# Designing a nanobody against NifZ

The target is the nitrogen fixation protein NifZ from a Rhodocyclaceae bacterium.

Target sequence: MDESRFRIGEMVFASARILNDGGLPDLALDAVIAEAGSKGVVVRCGHLAELPDAEVFLVRFEDAGGTLGPPVGCLAEELASAPPA

Starting nanobody, numbered sequentially along the chain: EVQLLESGGGEVQPGGSLRLSCAASGFTVSNHMMSWYRQAPGKQREWVSTITSLGTTYYAESVKGRFTISRDNAKNTLYLQMSSLRAEDTAVYYCAKISPRDEPAVITGEPAAYWGQGTLVTVKP

In silico complex, binder last:
Amino acid sequence: MDESRFRIGEMVFASARILNDGGLPDLALDAVIAEAGSKGVVVRCGHLAELPDAEVFLVRFEDAGGTLGPPVGCLAEELASAPPA
Amino acid sequence: EVQLLESGGGEVQPGGSLRLSCAASGFTVSNHMMSWYRQAPGKQREWVSTITSLGTTYYAESVKGRFTISRDNAKNTLYLQMSSLRAEDTAVYYCAKISPRDEPAVITGEPAAYWGQGTLVTVKP
């Protein structure tokens, strides 16, 4: 199947709190990148090379002022297409 | 400082079981994507299993149904329960912390990894 869970340009929401795992060196380890429910836009789609069933997405989340932050790698399971109820 | 210390390796008869442990320090295991890899003598390092921060598990086809990845968040420890062991499972097993957050990781599909030193598993003939 060639369908991706999300498409480039799609608005998505964090399904859980998203933390820096050390991959963003300008942030402290375990710093909060996005709270659950945070809105963002998908800017790239991909897969982990060794886990092809594990989709990854680059997402730019909105900050408090509505400005898009830097691209952040997220697993499909960390994102949702609708805000939490 | 991030540190990973594998243990639990040893010699085992075919069909036997072992549980590998990976004690982590410098970070919280449950917040991170964690993997096991293995490298047999003369072979390339091979991915074995992954558990995501949300608890989703993945397995290489060669180990599905025989190996189980898990973690104990209170002990900050990652596990690999191995059963029905075979000679081809003989390898040094490595624990790894995987980071898919940065842009190059998503572009290449090759996230940054921090490795332990490994623990040897030998399955006797």

Every structure and binding effect described here is computed, and none has been measured.

## Ile107Val

Ile107, in the nanobody's CDR3 loop, rests against target Arg44. What happens when it is shortened to valine?

Prediction: The mutant scores level with the starting sequence, which remains the working design. Valine still reaches Arg44, so the extra carbon seems dispensable, and binder Val106 picks up a contact with target Phe57.

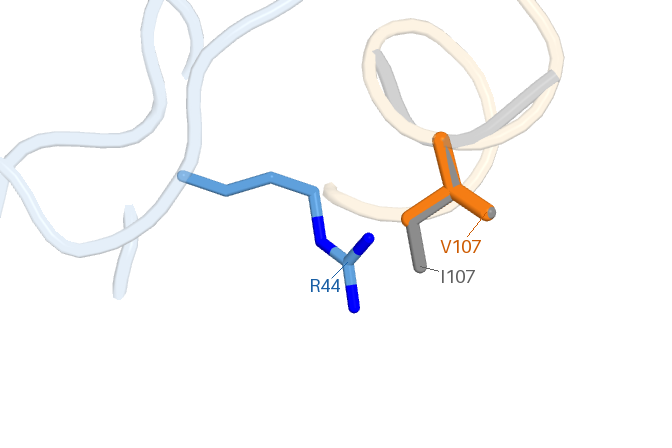
Ile107Val beside target Arg44, with the old side chain in gray, the new one in orange and the target in blue. In every panel, a dashed line is a polar contact in that particular model; only those that persist from model to model count as bonds in the text.

## Ile107Val + Ala112Glu

Ile107 touches target Arg44, while Ala112, also in CDR3, has no steady partner. Does pairing valine at 107 with glutamate at 112 matter?

Prediction: The pair is predicted to be harmless, but is not kept. Val107 holds the Arg44 contact and Glu112 finds no lasting partner, which probably leaves its charge with little influence.

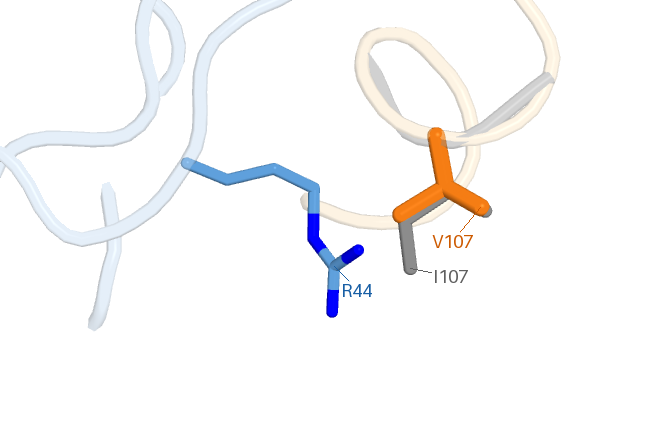
Ile107Val next to target Arg44.

## Ile107Leu

Leucine has the size of isoleucine but branches farther from the backbone. How does it fare in place of Ile107, against target Arg44?

Prediction: The calculation has no real preference, and Ile107 stays. Leucine also lies against Arg44, suggesting that this contact accepts several aliphatic shapes. Binder Ser99 trades its hydrogen bonds to the target's Asp21 side chain and Gly23 backbone for one to the Asp21 backbone.

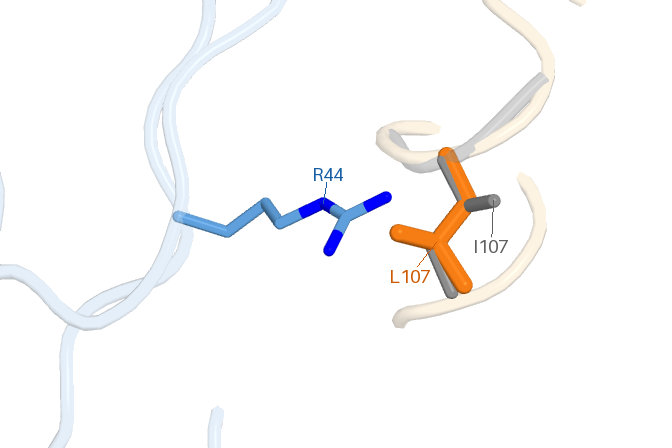
Ile107Leu next to target Arg44.

## Arg101Leu + Val106Met

In CDR3, Arg101 hydrogen-bonds to the target backbone at Leu19 and Gly73, touches Asp21 and forms a salt bridge with Glu78. Binder Val106 sits on target Val56 and Leu58. What follows when they become leucine and methionine?

Prediction: This mutant scores far below the working design. Leu101 meets target Val56, Gly73 and Cys74 but makes none of arginine's polar bonds, while Met106 spreads onto target Arg44, Cys45 and Phe57. Binder Ser99 loses its hydrogen bonds, and Ile107 leaves Arg44, which now pairs with binder Glu103. Lost polar bonds, crowding by methionine or both may be responsible.

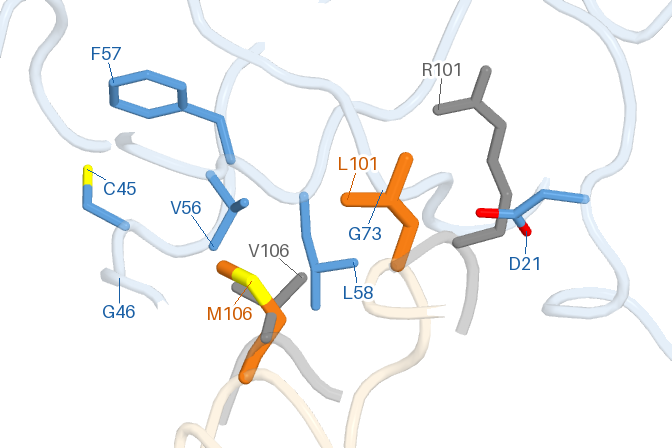
Arg101Leu + Val106Met among target Asp21, Cys45, Val56, Phe57, Leu58 and Gly73.

## Asp102Ser + Pro104Ala

Asp102 only grazes target Gly23, Leu24 and Leu58, and Pro104 makes no steady contact. What is the effect of serine and alanine at these CDR3 positions?

Prediction: The pair is favored by the calculation and enters the working design. The new residues touch no more than the old ones, but binder Arg101 gains a contact with target Gly23, and binder Val106 with target Phe57. Removing a charge or a rigid proline may let the loop settle better, though neither substitution can be credited alone.

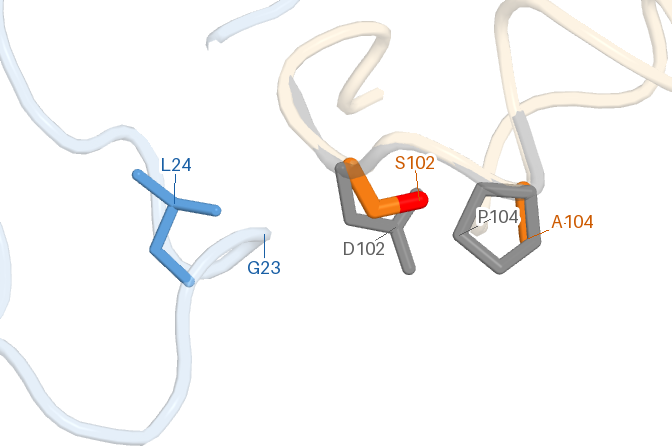
Asp102Ser + Pro104Ala near target Gly23 and Leu24.

## Val106Leu

Val106 now lies on a hydrophobic patch formed by target Val56, Phe57 and Leu58. How does the longer leucine compare?

Prediction: Leucine is predicted to be harmful. It keeps Val56 and Leu58 but exchanges Phe57 for target Gly46, and binder Ser99 loses its bond to target Gly23. The added length probably shifts the loop, at a cost that a new salt bridge from binder Glu103 to target Arg44 does not repay.

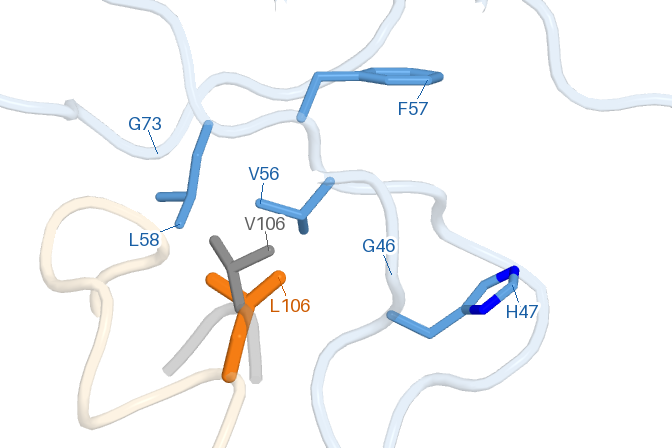
Val106Leu with target Gly46, Val56, Phe57 and Leu58.

## Val106Arg

Arginine offers a long chain with a charged tip. What does it do in place of Val106, on target Val56, Phe57 and Leu58?

Prediction: The calculation disfavors it. Arg106 retains only Leu58, and the backbone hydrogen bond between binder Gly109 and target Ala49 disappears. A large charged residue appears to suit this nonpolar patch poorly.

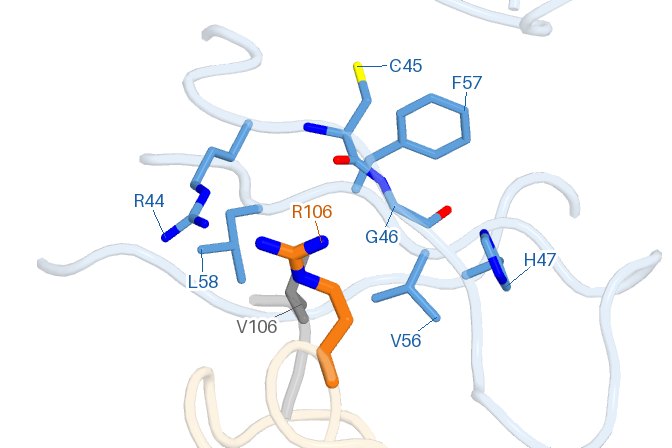
Val106Arg with target Arg44, Val56, Phe57 and Leu58.

## Thr56Tyr

In CDR2, Thr56 hydrogen-bonds to target Glu77. What changes with a tyrosine here?

Prediction: The result is about the same, so Thr56 remains. Tyrosine leans against Glu77 without the hydrogen bond, and the packing may roughly make up for that loss.

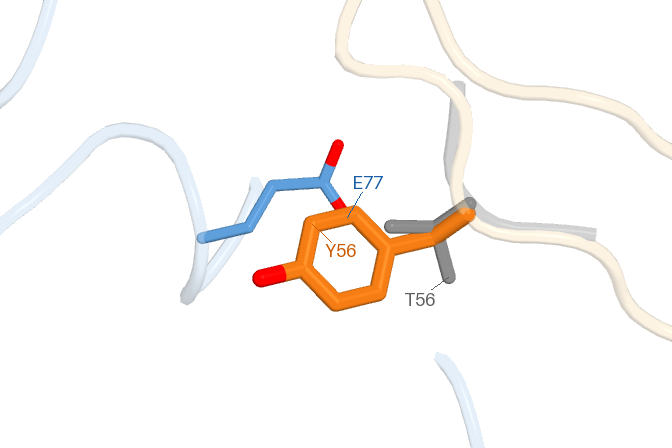
Thr56Tyr beside target Glu77.

## Tyr58Gly + Arg101Gly

Tyr58 in CDR2 touches target Leu51, Asp53 and Ala54. Arg101 in CDR3 bonds to target Leu19, Gly73 and Glu78 and contacts Asp21 and Gly23. What happens when both side chains are removed?

Prediction: The mutant scores about even with the working design and is not adopted. Gly58 has no steady contact, while Gly101 bonds through its backbone to target Asp21 and Gly73. Binder Met33 reaches target Leu51, perhaps partly replacing the tyrosine. The contacts do not fully explain why so much can be lost at so little cost.

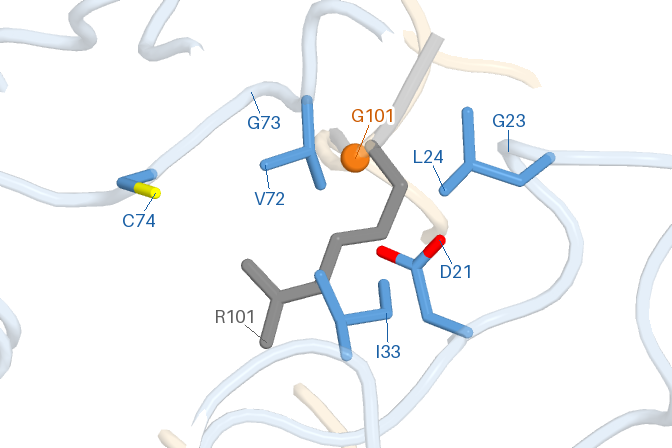
Arg101Gly with target Asp21, Gly23, Val72 and Gly73.

## Met33Tyr

Met33 in CDR1 lies against target Leu48. How does a tyrosine fare in its place?

Prediction: It scores below methionine. Tyr33 touches target Leu75 and hydrogen-bonds to Glu78 but gives up Leu48, and binder Val106 loses target Phe57. The flexible, nonpolar methionine probably fits this space better than a rigid ring.

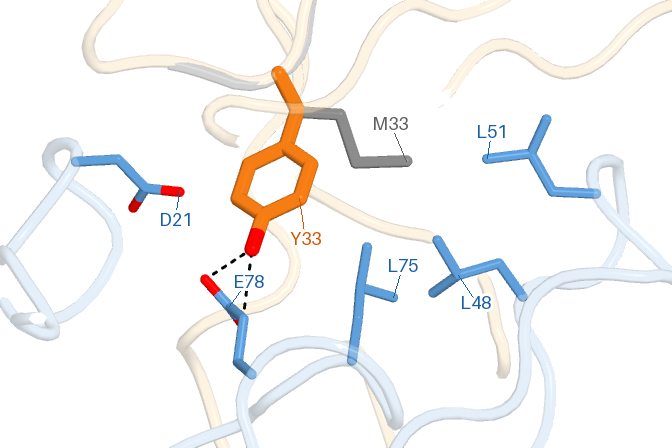
Met33Tyr among target Leu48, Leu51, Leu75 and Glu78.

## Val106Asp + Ile107Glu

Val106 covers target Val56, Phe57 and Leu58, and Ile107 touches the positively charged target Arg44. What comes of making both binder residues acidic?

Prediction: Together they are predicted to be harmful. Asp106 forms a salt bridge with Arg44 but leaves the hydrophobic patch, and Glu107 has no steady partner. Binder Glu110 also ends up near the like charge of target Glu50. Lost packing and repulsion likely outweigh the new ion pair.

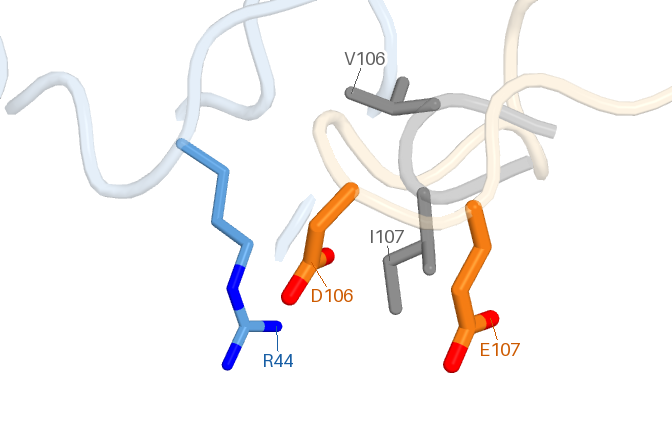
Val106Asp + Ile107Glu near target Arg44, with the old binder superimposed on the new pose.

## Ser102Asn + Val106Ile

Ser102 skims target Gly23, Leu24 and Leu58, while Val106 rests on target Val56, Phe57 and Leu58. What if each grows a little, to asparagine and isoleucine?

Prediction: The combination is disfavored by the calculation. Asn102 hydrogen-bonds to the Gly23 backbone, Ile106 swaps Phe57 for target Gly73, and framework Tyr37 stops packing against target Glu50. Extra bulk at 106 would fit the earlier results, but this mutant does not isolate the cause.

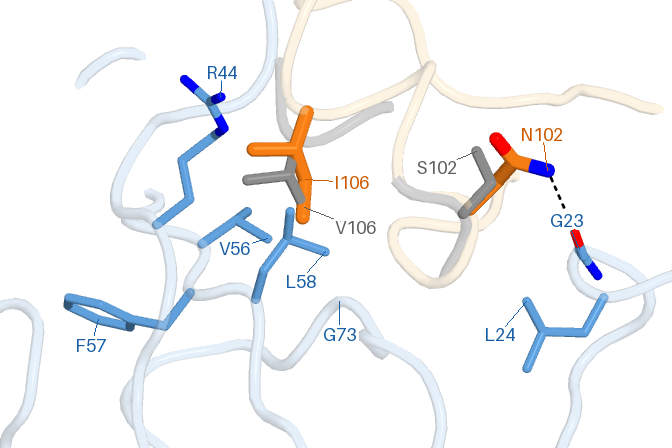
Ser102Asn + Val106Ile with target Gly23, Val56, Phe57, Leu58 and Gly73.

## Ser102Phe

Ser102 has only glancing contact with target Gly23, Leu24 and Leu58. What does a phenylalanine ring do there?

Prediction: The mutant falls below the working design. Phe102 lies on target Gly22 and Gly23, but binder Trp47 loses target Glu50 and binder Tyr58 loses target Ala54. Accommodating the ring may tilt the nanobody away from those contacts.

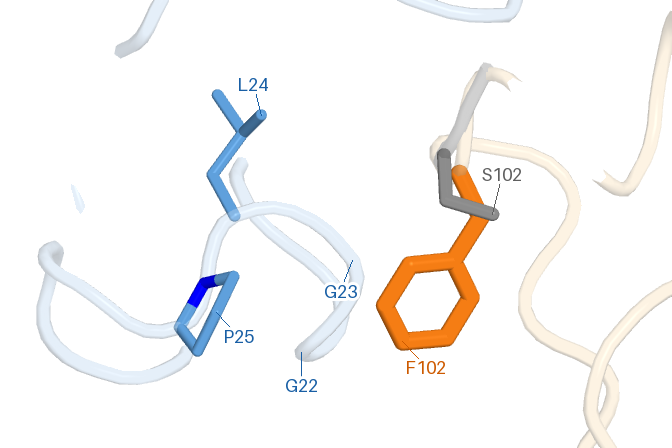
Ser102Phe beside target Gly22, Gly23, Leu24 and Pro25.

## Pro100Tyr

Pro100 in CDR3 lightly brushes target Asp21, Leu48, Val56 and Gly73. What does a tyrosine ring do there?

Prediction: Tyrosine is predicted to be helpful and joins the working design. It packs against target Leu48, Gly73, Cys74 and Leu75, hydrogen-bonds to Glu78 and bonds through its backbone to Asp21. Binder Met33 gains target Leu51 and Leu75, and binder Phe27 gains target Leu29. The ring appears to fill an underused nonpolar space while placing its hydroxyl beside an acceptor.

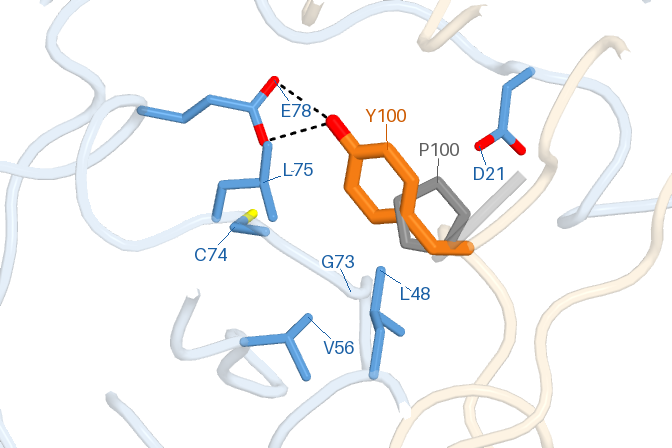
Pro100Tyr among target Asp21, Leu48, Gly73, Cys74, Leu75 and Glu78.

## Ser102Asn

With Tyr100 in place, binder Ser102 sits against target Gly23. How does asparagine fare as a single substitution?

Prediction: It makes little difference, and serine stays. Asn102 keeps the Gly23 contact, while binder Ser99 loses its bond to target Asp21. A modest polar side chain seems to be tolerated here, which casts more suspicion on Val106Ile in the earlier pair, although the background has since changed.

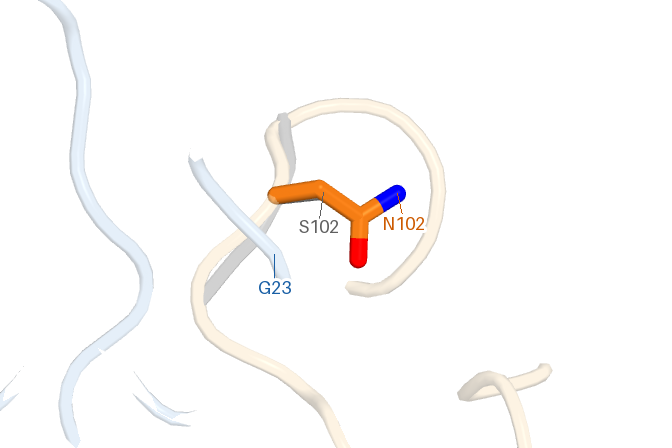
Ser102Asn next to target Gly23.

## Ser99Asn

Ser99 in CDR3 hydrogen-bonds to target Asp21 and the backbone of Gly23. What happens when an amide replaces its hydroxyl?

Prediction: The two versions score alike, so Ser99 is retained. Asn99 touches Asp21 and bonds to its backbone, and binder His32 loses target Leu29. One polar arrangement apparently stands in for the other.

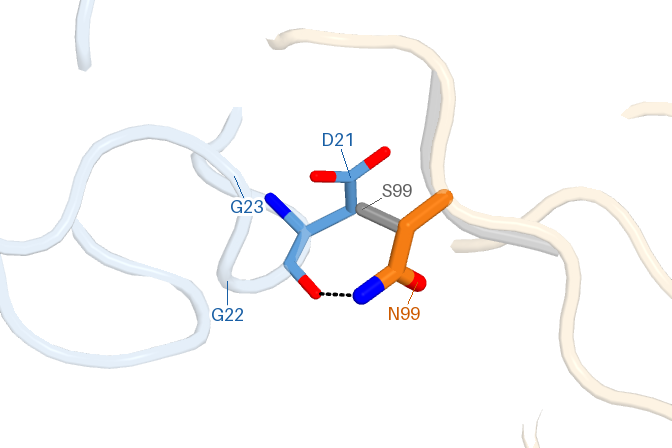
Ser99Asn with target Asp21, Gly22 and Gly23.

## Gly26Leu

Gly26 in CDR1 is just within reach of target Leu29. Does giving it a leucine side chain change anything?

Prediction: The calculation is indifferent, and glycine stays. Leu26 still only grazes Leu29, and binder Phe27 loses its contact there. The position is probably too peripheral to add useful packing.

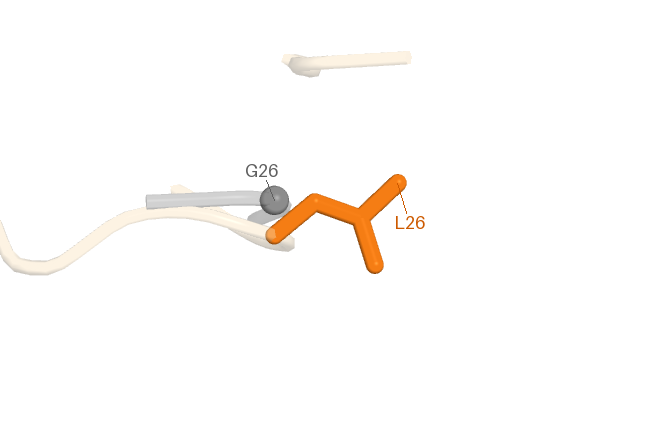
Gly26Leu, with no target residue near enough to be drawn.

## Arg101Lys

Arg101 now lies against target Ile18, Asp21, Ile33 and Val72, hydrogen-bonds to Leu19, Asp21 and Gly73, and pairs with Glu78. How does lysine compare?

Prediction: Lysine is predicted to be harmless but no better, so arginine remains. Lys101 loses Ile33 and touches Leu19 without bonding to it, yet keeps the salt bridge and the bonds to Asp21 and Gly73. Glycine also made backbone bonds to those two residues, whereas leucine did not, hinting that the backbone matters more here than the charge.

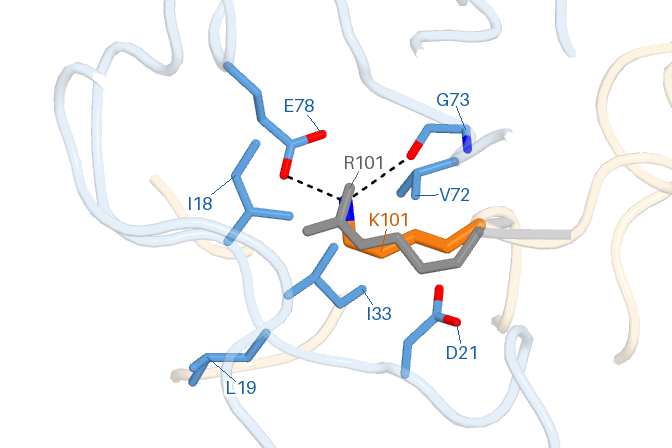
Arg101Lys among target Ile18, Leu19, Asp21, Val72, Gly73 and Glu78.

## Asn31Phe

Asn31 in CDR1 touches target Leu19 and hydrogen-bonds to Asp30. What is the effect of phenylalanine?

Prediction: The mutant scores on a par with the working design and is not carried forward. Phe31 keeps Leu19 but cannot make the Asp30 bond, and binder Phe27 loses target Leu29. Nonpolar contact with Leu19 may offset these losses.

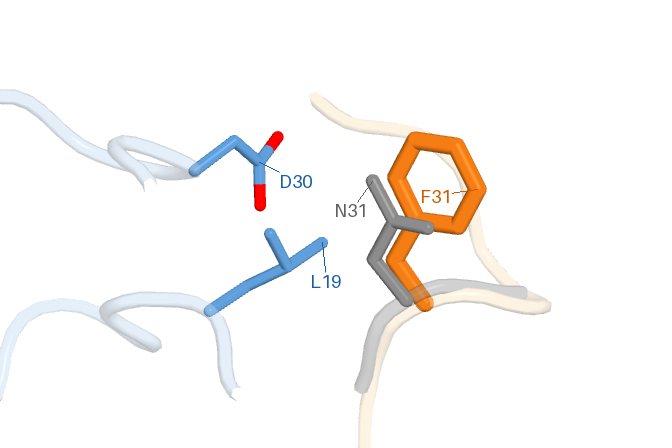
Asn31Phe beside target Leu19 and Asp30.

## Pro100Tyr + Asp102Ser + Pro104Ala

The best design overall carries these three substitutions. It scores far above the starting nanobody, and its interface is predicted with confidence.

Final sequence: EVQLLESGGGEVQPGGSLRLSCAASGFTVSNHMMSWYRQAPGKQREWVSTITSLGTTYYAESVKGRFTISRDNAKNTLYLQMSSLRAEDTAVYYCAKISYRSEAAVITGEPAAYWGQGTLVTVKP

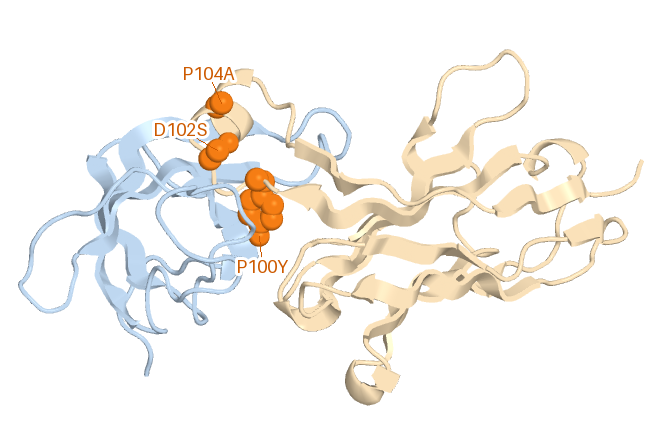
The final complex, with NifZ in pale blue, the nanobody in pale orange and the side chains that differ from the start as orange spheres.

## What NifZ wants from a binder

The predictions favor an interface centered on CDR3. Tyrosine at 100 covers target Leu48 and Leu75 and reaches Glu78, while a compact valine at 106 sits on target Val56 and Leu58. Position 101 accepts arginine or lysine, both of which keep backbone bonds to target Asp21 and Gly73. Serine at 102 and alanine at 104 are favored as a pair. Position 99 takes serine or asparagine, and 107 takes isoleucine, valine or leucine.

Around this core, flexible Met33 meets the target's leucines, framework Tyr37 and Trp47 contact target Glu50, and CDR2 engages target Glu77. The substitutions tried at binder positions 26, 31 and 56 bring no predicted gain.

The calculation argues against larger or charged residues at 106, an acidic pair at 106 and 107, tyrosine at 33, phenylalanine at 102 and, most strongly, Arg101Leu + Val106Met. Several of these add a hydrogen bond or salt bridge and still score lower, so each new contact has to be weighed against those it displaces.